A phenylalanine on a strand of the target, a DUF2188 domain-containing protein, lay at the centre of the binding site, with a hydrophobic helix face beside it and acidic residues around the edges. The binder was an antibody Fv.

Target: MKKKLDDVWTVVYKDHDEEPMAFSYYSKTDAEIAKQTIEKSNGTQLVNEKEEVVGHIHLDWVYLIQGRLIKTD

Starting design: VH: QVQLQQSGAELVKPGASVKLSCKASGYTSTSYYMNWVRQRPEQGLEWIGWIYVKYGIAQYNEKFKGKATLTTDTSSSTAYMQLSRLTSEDSAVYFCARHTRRNYDIYWGQGTLVTVSA VL: DIVMTQSPATLSVTPGDRVSLSCRASQSISHSLHWYQQKSHESPRLLIKYRSTRASGIPSRFSGSGSGSDFTLSINSVEPEDVGVYYCQNNYQPHYTFGAGTKLELK

Predicted structure:
Amino acid sequence: MKKKLDDVWTVVYKDHDEEPMAFSYYSKTDAEIAKQTIEKSNGTQLVNEKEEVVGHIHLDWVYLIQGRLIKTD
Amino acid sequence: QVQLQQSGAELVKPGASVKLSCKASGYTSTSYYMNWVRQRPEQGLEWIGWIYVKYGIAQYNEKFKGKATLTTDTSSSTAYMQLSRLTSEDSAVYFCARHTRRNYDIYWGQGTLVTVSA
Amino acid sequence: DIVMTQSPATLSVTPGDRVSLSCRASQSISHSLHWYQQKSHESPRLLIKYRSTRASGIPSRFSGSGSGSDFTLSINSVEPEDVGVYYCQNNYQPHYTFGAGTKLELK
Repeated sequence: MKKKLDDVWTVVYKDHDEEPMAFSYYSKTDAEIAKQTIEKSNGTQLVNEKEEVVGHIHLDWVYLIQGRLIKTD
Repeated sequence: QVQLQQSGAELVKPGASVKLSCKASGYTSTSYYMNWVRQRPEQGLEWIGWIYVKYGIAQYNEKFKGKATLTTDTSSSTAYMQLSRLTSEDSAVYFCARHTRRNYDIYWGQGTLVTVSA
Repeated sequence: DIVMTQSPATLSVTPGDRVSLSCRASQSISHSLHWYQQKSHESPRLLIKYRSTRASGIPSRFSGSGSGSDFTLSINSVEPEDVGVYYCQNNYQPHYTFGAGTKLELK
């Protein structure tokens, strides 16, 4: 039985118009789903409150990285 | 001036599903988190999960995996939470709460009462 | 998941008292701790974000301190309108969690 609490799976990505970002998950499966969801959003139109197109999502890269949460104190 | 309007109260039978909505207005971008929080009668706040609206990416409290499903539409103005296989233990007020990535200026909806009764 | 433990469960006070509410995390969460106030039949209200920054419109009698796993909300002179339940919430990825709350009531 493997304990997943200390393992972290991080989706790291760069939206062309924003700083790089990350989302972290305890589950590899959840992280894989998140990566696919981000990738599928590429090209999606961005609209304002008036439903006017103001841009679209443009992803430069998306990666899934395995890490470990280090508990302190 | 961010405002959150939640859908109306729900009365449903055990075993059913319900889909709650939370519509945001007064925002300038879709780069925000929509949190969902449950509060059962005379109980504390329970974090259910959040969805990052721009990408539709969600994180869930392990307790609510399989119970709650978070989604958003292409306009990013409305977030949804579907609750499935309802039991009387799911009777509660459900809040949505919005904050941005860089600044934690959180705004809360008014809550939606869900009553599960045979 | 990170467990947030609040104490005391209930705190009975007289207006003018200085009070402190404790919140402890099961592991270090650095500064990623928020405090909320909830009055009867209302939505929660943000008081303190990121350990010590007061939210907009929050009276200066409220302050937050601590770090790592041990945090305190202080009210330096309680007013009658401060009655309610106070929750701490960790904002340390990947999961958020709330404490069970501290009920503040008048004697």

The structures and binding outcomes described here were all predicted by computer, not measured. Numbering runs sequentially along each chain, without an antibody numbering scheme.

At the start, heavy-chain Tyr33, Trp50, Tyr52 and Ile57 surrounded that phenylalanine, the target's Phe23. Each variant was made from, and compared with, the best design so far, called the reference.

Heavy-chain I57Y, in CDR-H2, scored below the reference. Isoleucine had packed against the target's Phe23, Ala34, Thr37 and Ile38, where strand meets helix. With tyrosine, no reliable pose emerged, perhaps because the ring was too long for that space.

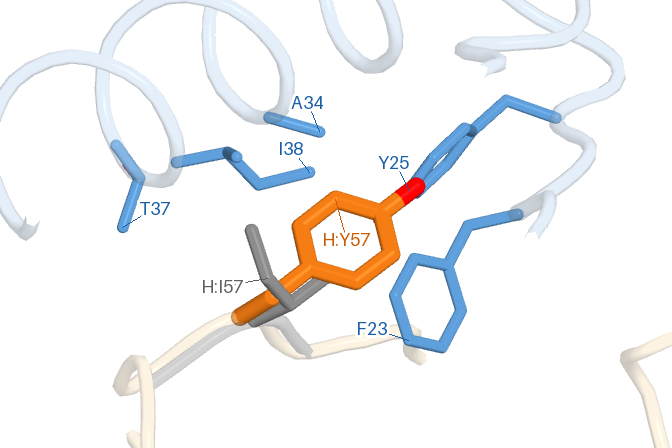
Heavy-chain I57Y laid onto the reference pose near target Phe23, Ala34, Thr37 and Ile38, with the old side chain gray, the new one orange and target residues blue. Each close-up shows one of several predicted models, with close polar atoms joined by dashes; the text goes by what most predictions agree on, which may be fewer bonds.

Heavy-chain A58M and light-chain I29V, made together, improved the modelled interface, and this variant became the reference. In CDR-H2, Ala58 had only grazed the target's Tyr25, whereas Met58 formed a backbone hydrogen bond to it. Light-chain position 29, in CDR-L1, had no lasting target contact before or after. The new bond may have helped, but neither change was tested alone.

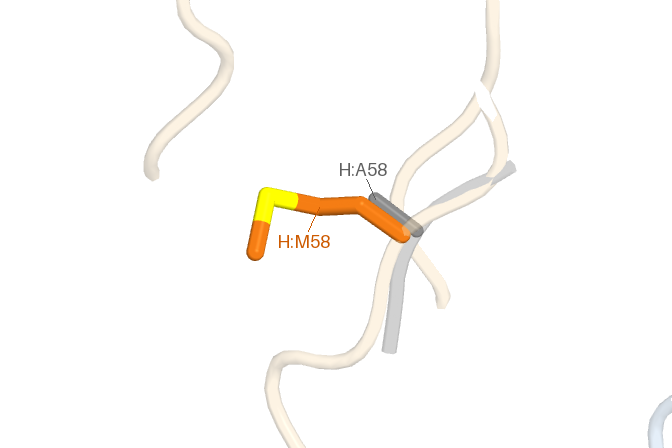
Heavy-chain A58M, with no target residue near enough to be drawn.

The predicted effect of heavy-chain S31K, in CDR-H1, was negative. Serine had hydrogen-bonded to the target's Glu18, which lysine hardly reached. Although the charges were complementary, the short hydroxyl side chain apparently suited the distance better.

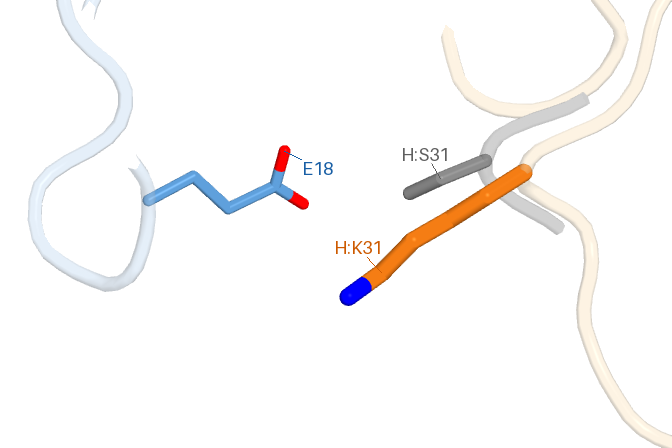
Heavy-chain S31K beside target Glu18.

Heavy-chain I57W scored far below the reference. Isoleucine's fit against the target's Phe23, Thr37 and Ile38 gave way to a complex that could not be modelled with confidence. Tryptophan, bulkier than tyrosine, fared worse still, which suggested limited room.

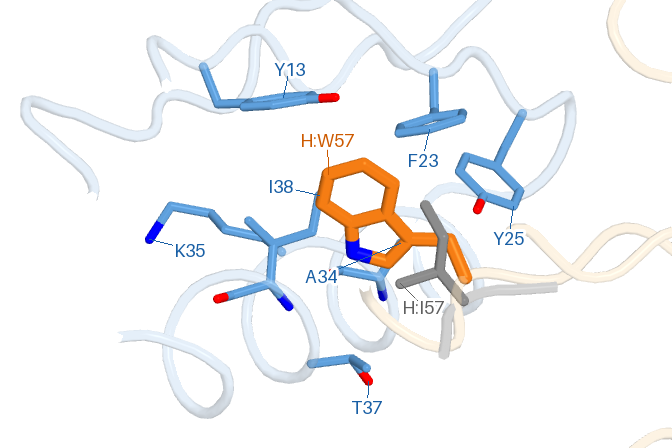
Heavy-chain I57W laid onto the reference pose among target Phe23, Tyr25, Ala34, Thr37 and Ile38.

With heavy-chain Y52E, in CDR-H2, the modelled interface deteriorated. Glutamate still packed on the target's Phe23, as tyrosine had, but the bond from heavy-chain Ser31 to the target's Glu18 disappeared. A carboxylate was probably a poor substitute for a ring on a hydrophobic patch bordered by acids.

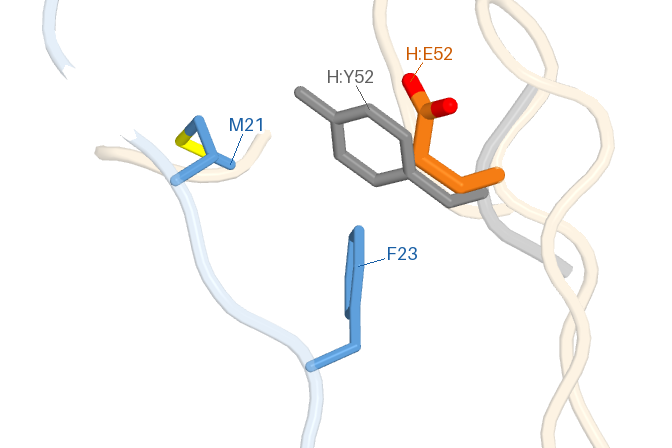
Heavy-chain Y52E near target Met21 and Phe23.

Heavy-chain T30A with light-chain P94L scored below the reference. Heavy-chain position 30, in CDR-H1, merely brushed the target's Leu46 in both designs. In CDR-L3, Pro94 had rested on the target's Ser24, Tyr25 and Tyr26, while leucine kept no stable contact.

Elsewhere, heavy-chain Ser25, Tyr52 and Tyr55 gained contacts with the target's Glu49, Glu18 and Leu59, respectively. Heavy-chain Tyr33 and Gln59 lost their packing on the target's Phe23 and Tyr25, and the salt bridge from heavy-chain Lys65 to the target's Asp30 broke. Losing the rigid proline may have shifted the pose, though the two changes were not separated.

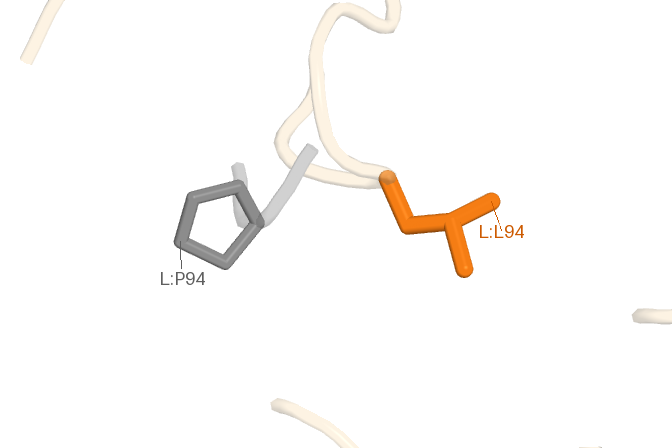
Light-chain P94L, with the old binder laid onto the new pose and no target residue near enough to be drawn.

Heavy-chain R101I, in CDR-H3, had a negative predicted effect. Arginine and isoleucine both packed on the target's Met21, so the contacts left this result unexplained.

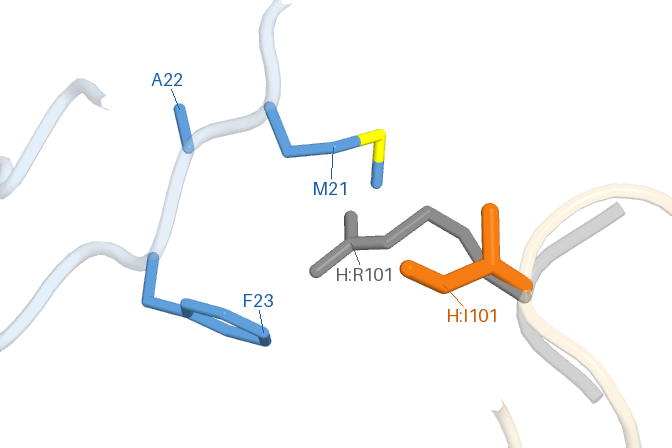
Heavy-chain R101I beside target Met21, Ala22 and Phe23.

The modelled interface deteriorated sharply with heavy-chain Y55N, in CDR-H2. Tyrosine had packed against the target's Tyr13, Ile38 and Ile57 and hydrogen-bonded to its Asp15. The asparagine variant had no dependable pose. An amide can form hydrogen bonds, but it presumably could not replace the ring's broad hydrophobic surface.

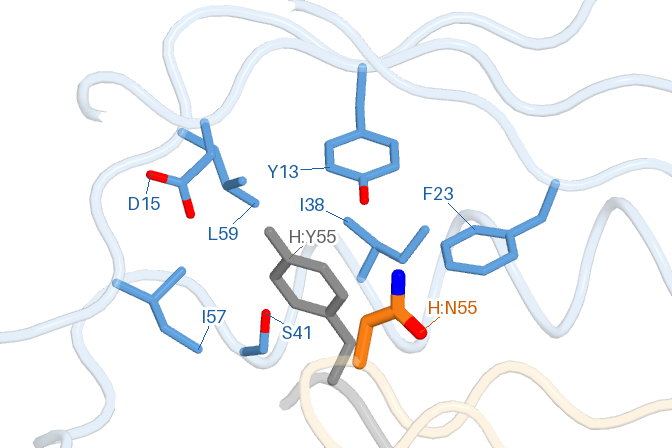
Heavy-chain Y55N laid onto the reference pose near target Tyr13, Asp15, Ile38 and Ile57.

Light-chain H95M, in CDR-L3, scored below the reference. Histidine had lain against the target's Tyr26, whereas methionine found no steady partner. Heavy-chain Tyr33 and Gln59 again lost their packing, and Lys65 its salt bridge. The flat ring may therefore have helped to position the whole Fv.

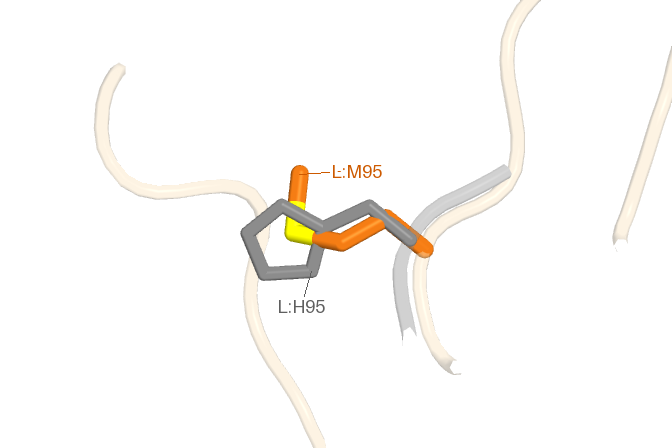
Light-chain H95M, with the old binder laid onto the new pose and no target residue near enough to be drawn.

The predicted effect of heavy-chain Y55W was roughly neutral, and the reference stood. Tryptophan kept tyrosine's packing on the target's Tyr13, Ile38 and Ile57 and extended it to Phe23, Ser41 and Leu59. Its hydrogen bond went to the target's Tyr13 instead of Asp15. Light-chain Ser69 gained a bond to the target's Asp73, while heavy-chain Lys54 stopped packing on the target's Ile57. The gains and losses seemed to cancel.

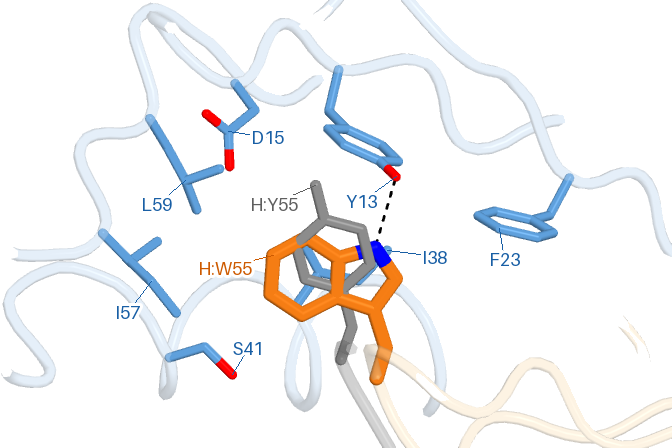
Heavy-chain Y55W among target Tyr13, Asp15, Phe23, Ile38, Ser41, Ile57 and Leu59.

Heavy-chain Y55G scored far below the reference. Glycine removed the side chain that had packed around the target's Tyr13 and bonded to its Asp15, and no convincing pose remained. Together with the asparagine and tryptophan variants, this pointed to a large aromatic ring as an anchor here.

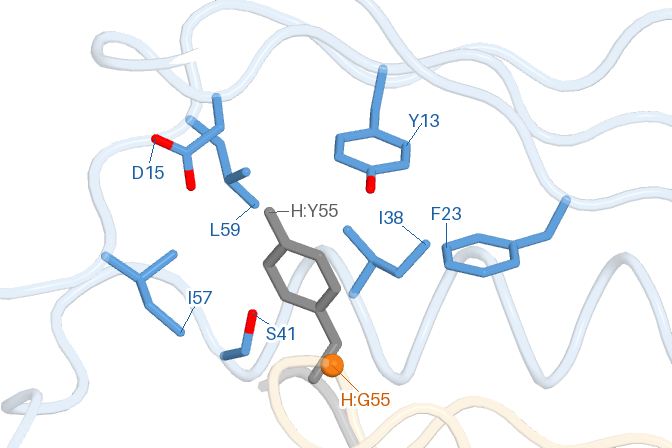
Heavy-chain Y55G laid onto the reference pose near target Tyr13, Asp15, Ile38 and Ile57.

Heavy-chain K54L, in CDR-H2, made the modelled interface deteriorate. Lysine had formed salt bridges with the target's Asp15 and Glu18 while packing on its Leu46 and Ile57. Leucine lost the bridges and only skimmed the hydrophobic pair. Heavy-chain Tyr55 gained packing on the target's Ser41, but both it and heavy-chain Ser31 lost their hydrogen bonds to those acids. Lysine's long stem and charged tip seemed to support a small polar network.

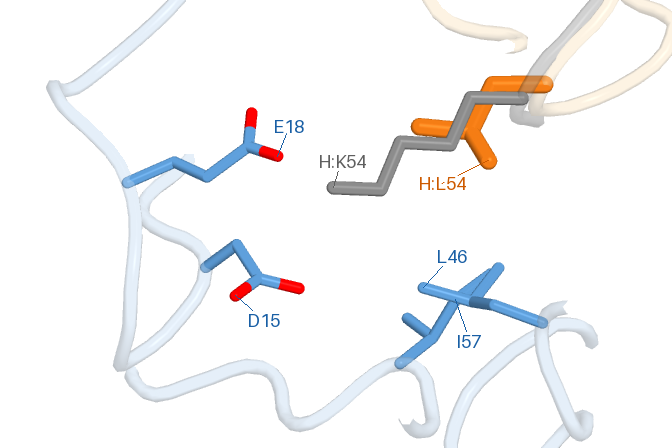
Heavy-chain K54L near target Asp15, Glu18, Leu46 and Ile57.

Heavy-chain Y52F scored above the reference and replaced it. In the outgoing reference, tyrosine had packed only on the target's Phe23. Phenylalanine also reached the target's Met21, as did heavy-chain Tyr33. Removing the hydroxyl probably let the ring settle more comfortably on this nonpolar surface.

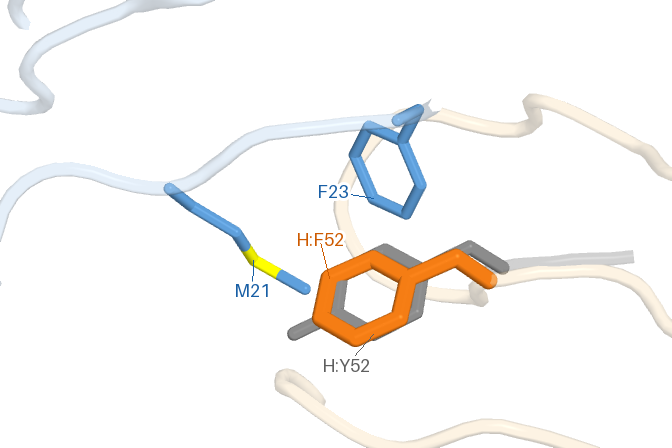
Heavy-chain Y52F against target Met21 and Phe23.

For heavy-chain F52L, the predicted effect was negative. Leucine kept the target's Phe23 but lost its Met21, as did heavy-chain Tyr33. Heavy-chain Tyr27 and light-chain Pro94 lost packing on the target's Glu49 and Ser24, respectively, although heavy-chain Tyr55 gained some on the target's Asp15. Hydrophobicity alone was apparently not enough, and the flat ring seemed to matter.

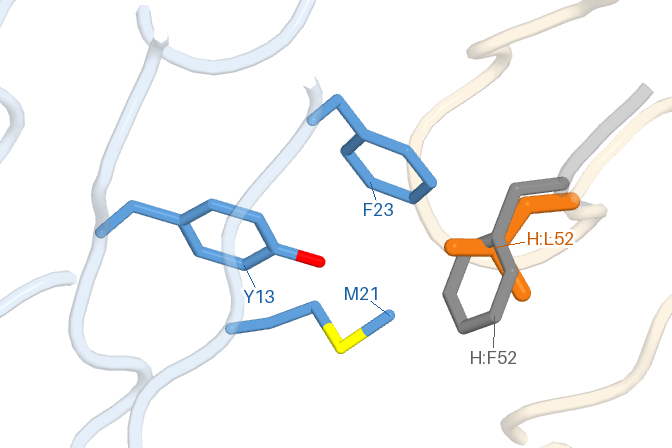
Heavy-chain F52L near target Tyr13, Met21 and Phe23.

Heavy-chain I57V improved the modelled interface greatly and became the reference. Valine, one methylene smaller than isoleucine, still packed on the target's Phe23, Thr37 and Ile38 but no longer on Ala34. The contacts alone did not explain so large a gain. Relief of crowding was a plausible cause, since both larger residues had scored below isoleucine.

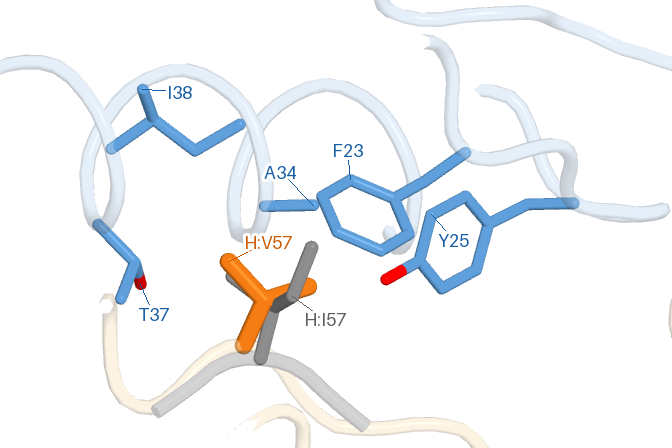
Heavy-chain I57V among target Phe23, Tyr25, Ala34, Thr37 and Ile38.

That variant was the best overall, carrying heavy-chain Y52F, I57V and A58M and light-chain I29V. It scored far above the starting design, and its interface was predicted with confidence.

Final design: VH: QVQLQQSGAELVKPGASVKLSCKASGYTSTSYYMNWVRQRPEQGLEWIGWIFVKYGVMQYNEKFKGKATLTTDTSSSTAYMQLSRLTSEDSAVYFCARHTRRNYDIYWGQGTLVTVSA VL: DIVMTQSPATLSVTPGDRVSLSCRASQSVSHSLHWYQQKSHESPRLLIKYRSTRASGIPSRFSGSGSGSDFTLSINSVEPEDVGVYYCQNNYQPHYTFGAGTKLELK

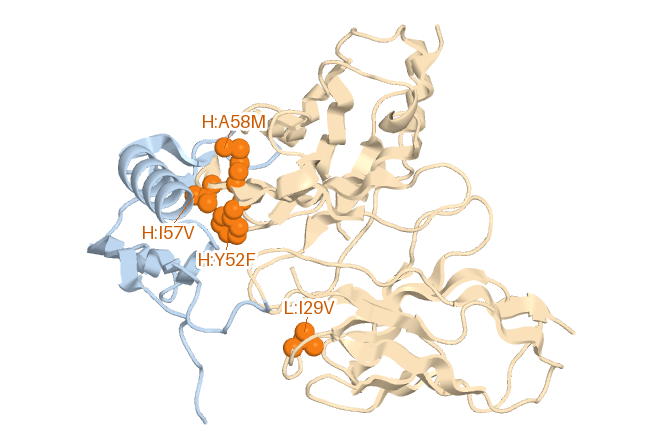
The whole final complex, with the target pale blue, the binder pale orange and side chains that differ from the start as orange spheres.

For this target, the predictions favored an interface built on CDR-H2, with a different side chain for each job. Heavy-chain position 52 did best with a nonpolar aromatic ring on the target's Phe23, and position 57 with a small branched residue between that ring and the helix. Heavy-chain position 55 called for tyrosine or tryptophan beside the target's Tyr13, and position 54 for lysine reaching its Asp15 and Glu18.

Around this core, the predictions favored keeping heavy-chain Ser31 by the target's Glu18, heavy-chain Arg101 on its Met21, and light-chain Pro94 and His95 against its Tyr26. Heavy-chain Met58 and light-chain Val29 were supported only as a pair. The main things to avoid, by these predictions, were aromatic bulk at heavy-chain position 57, a small residue at 55, an acid or a leucine at 52, and trading the charge at 54 for a purely hydrophobic side chain.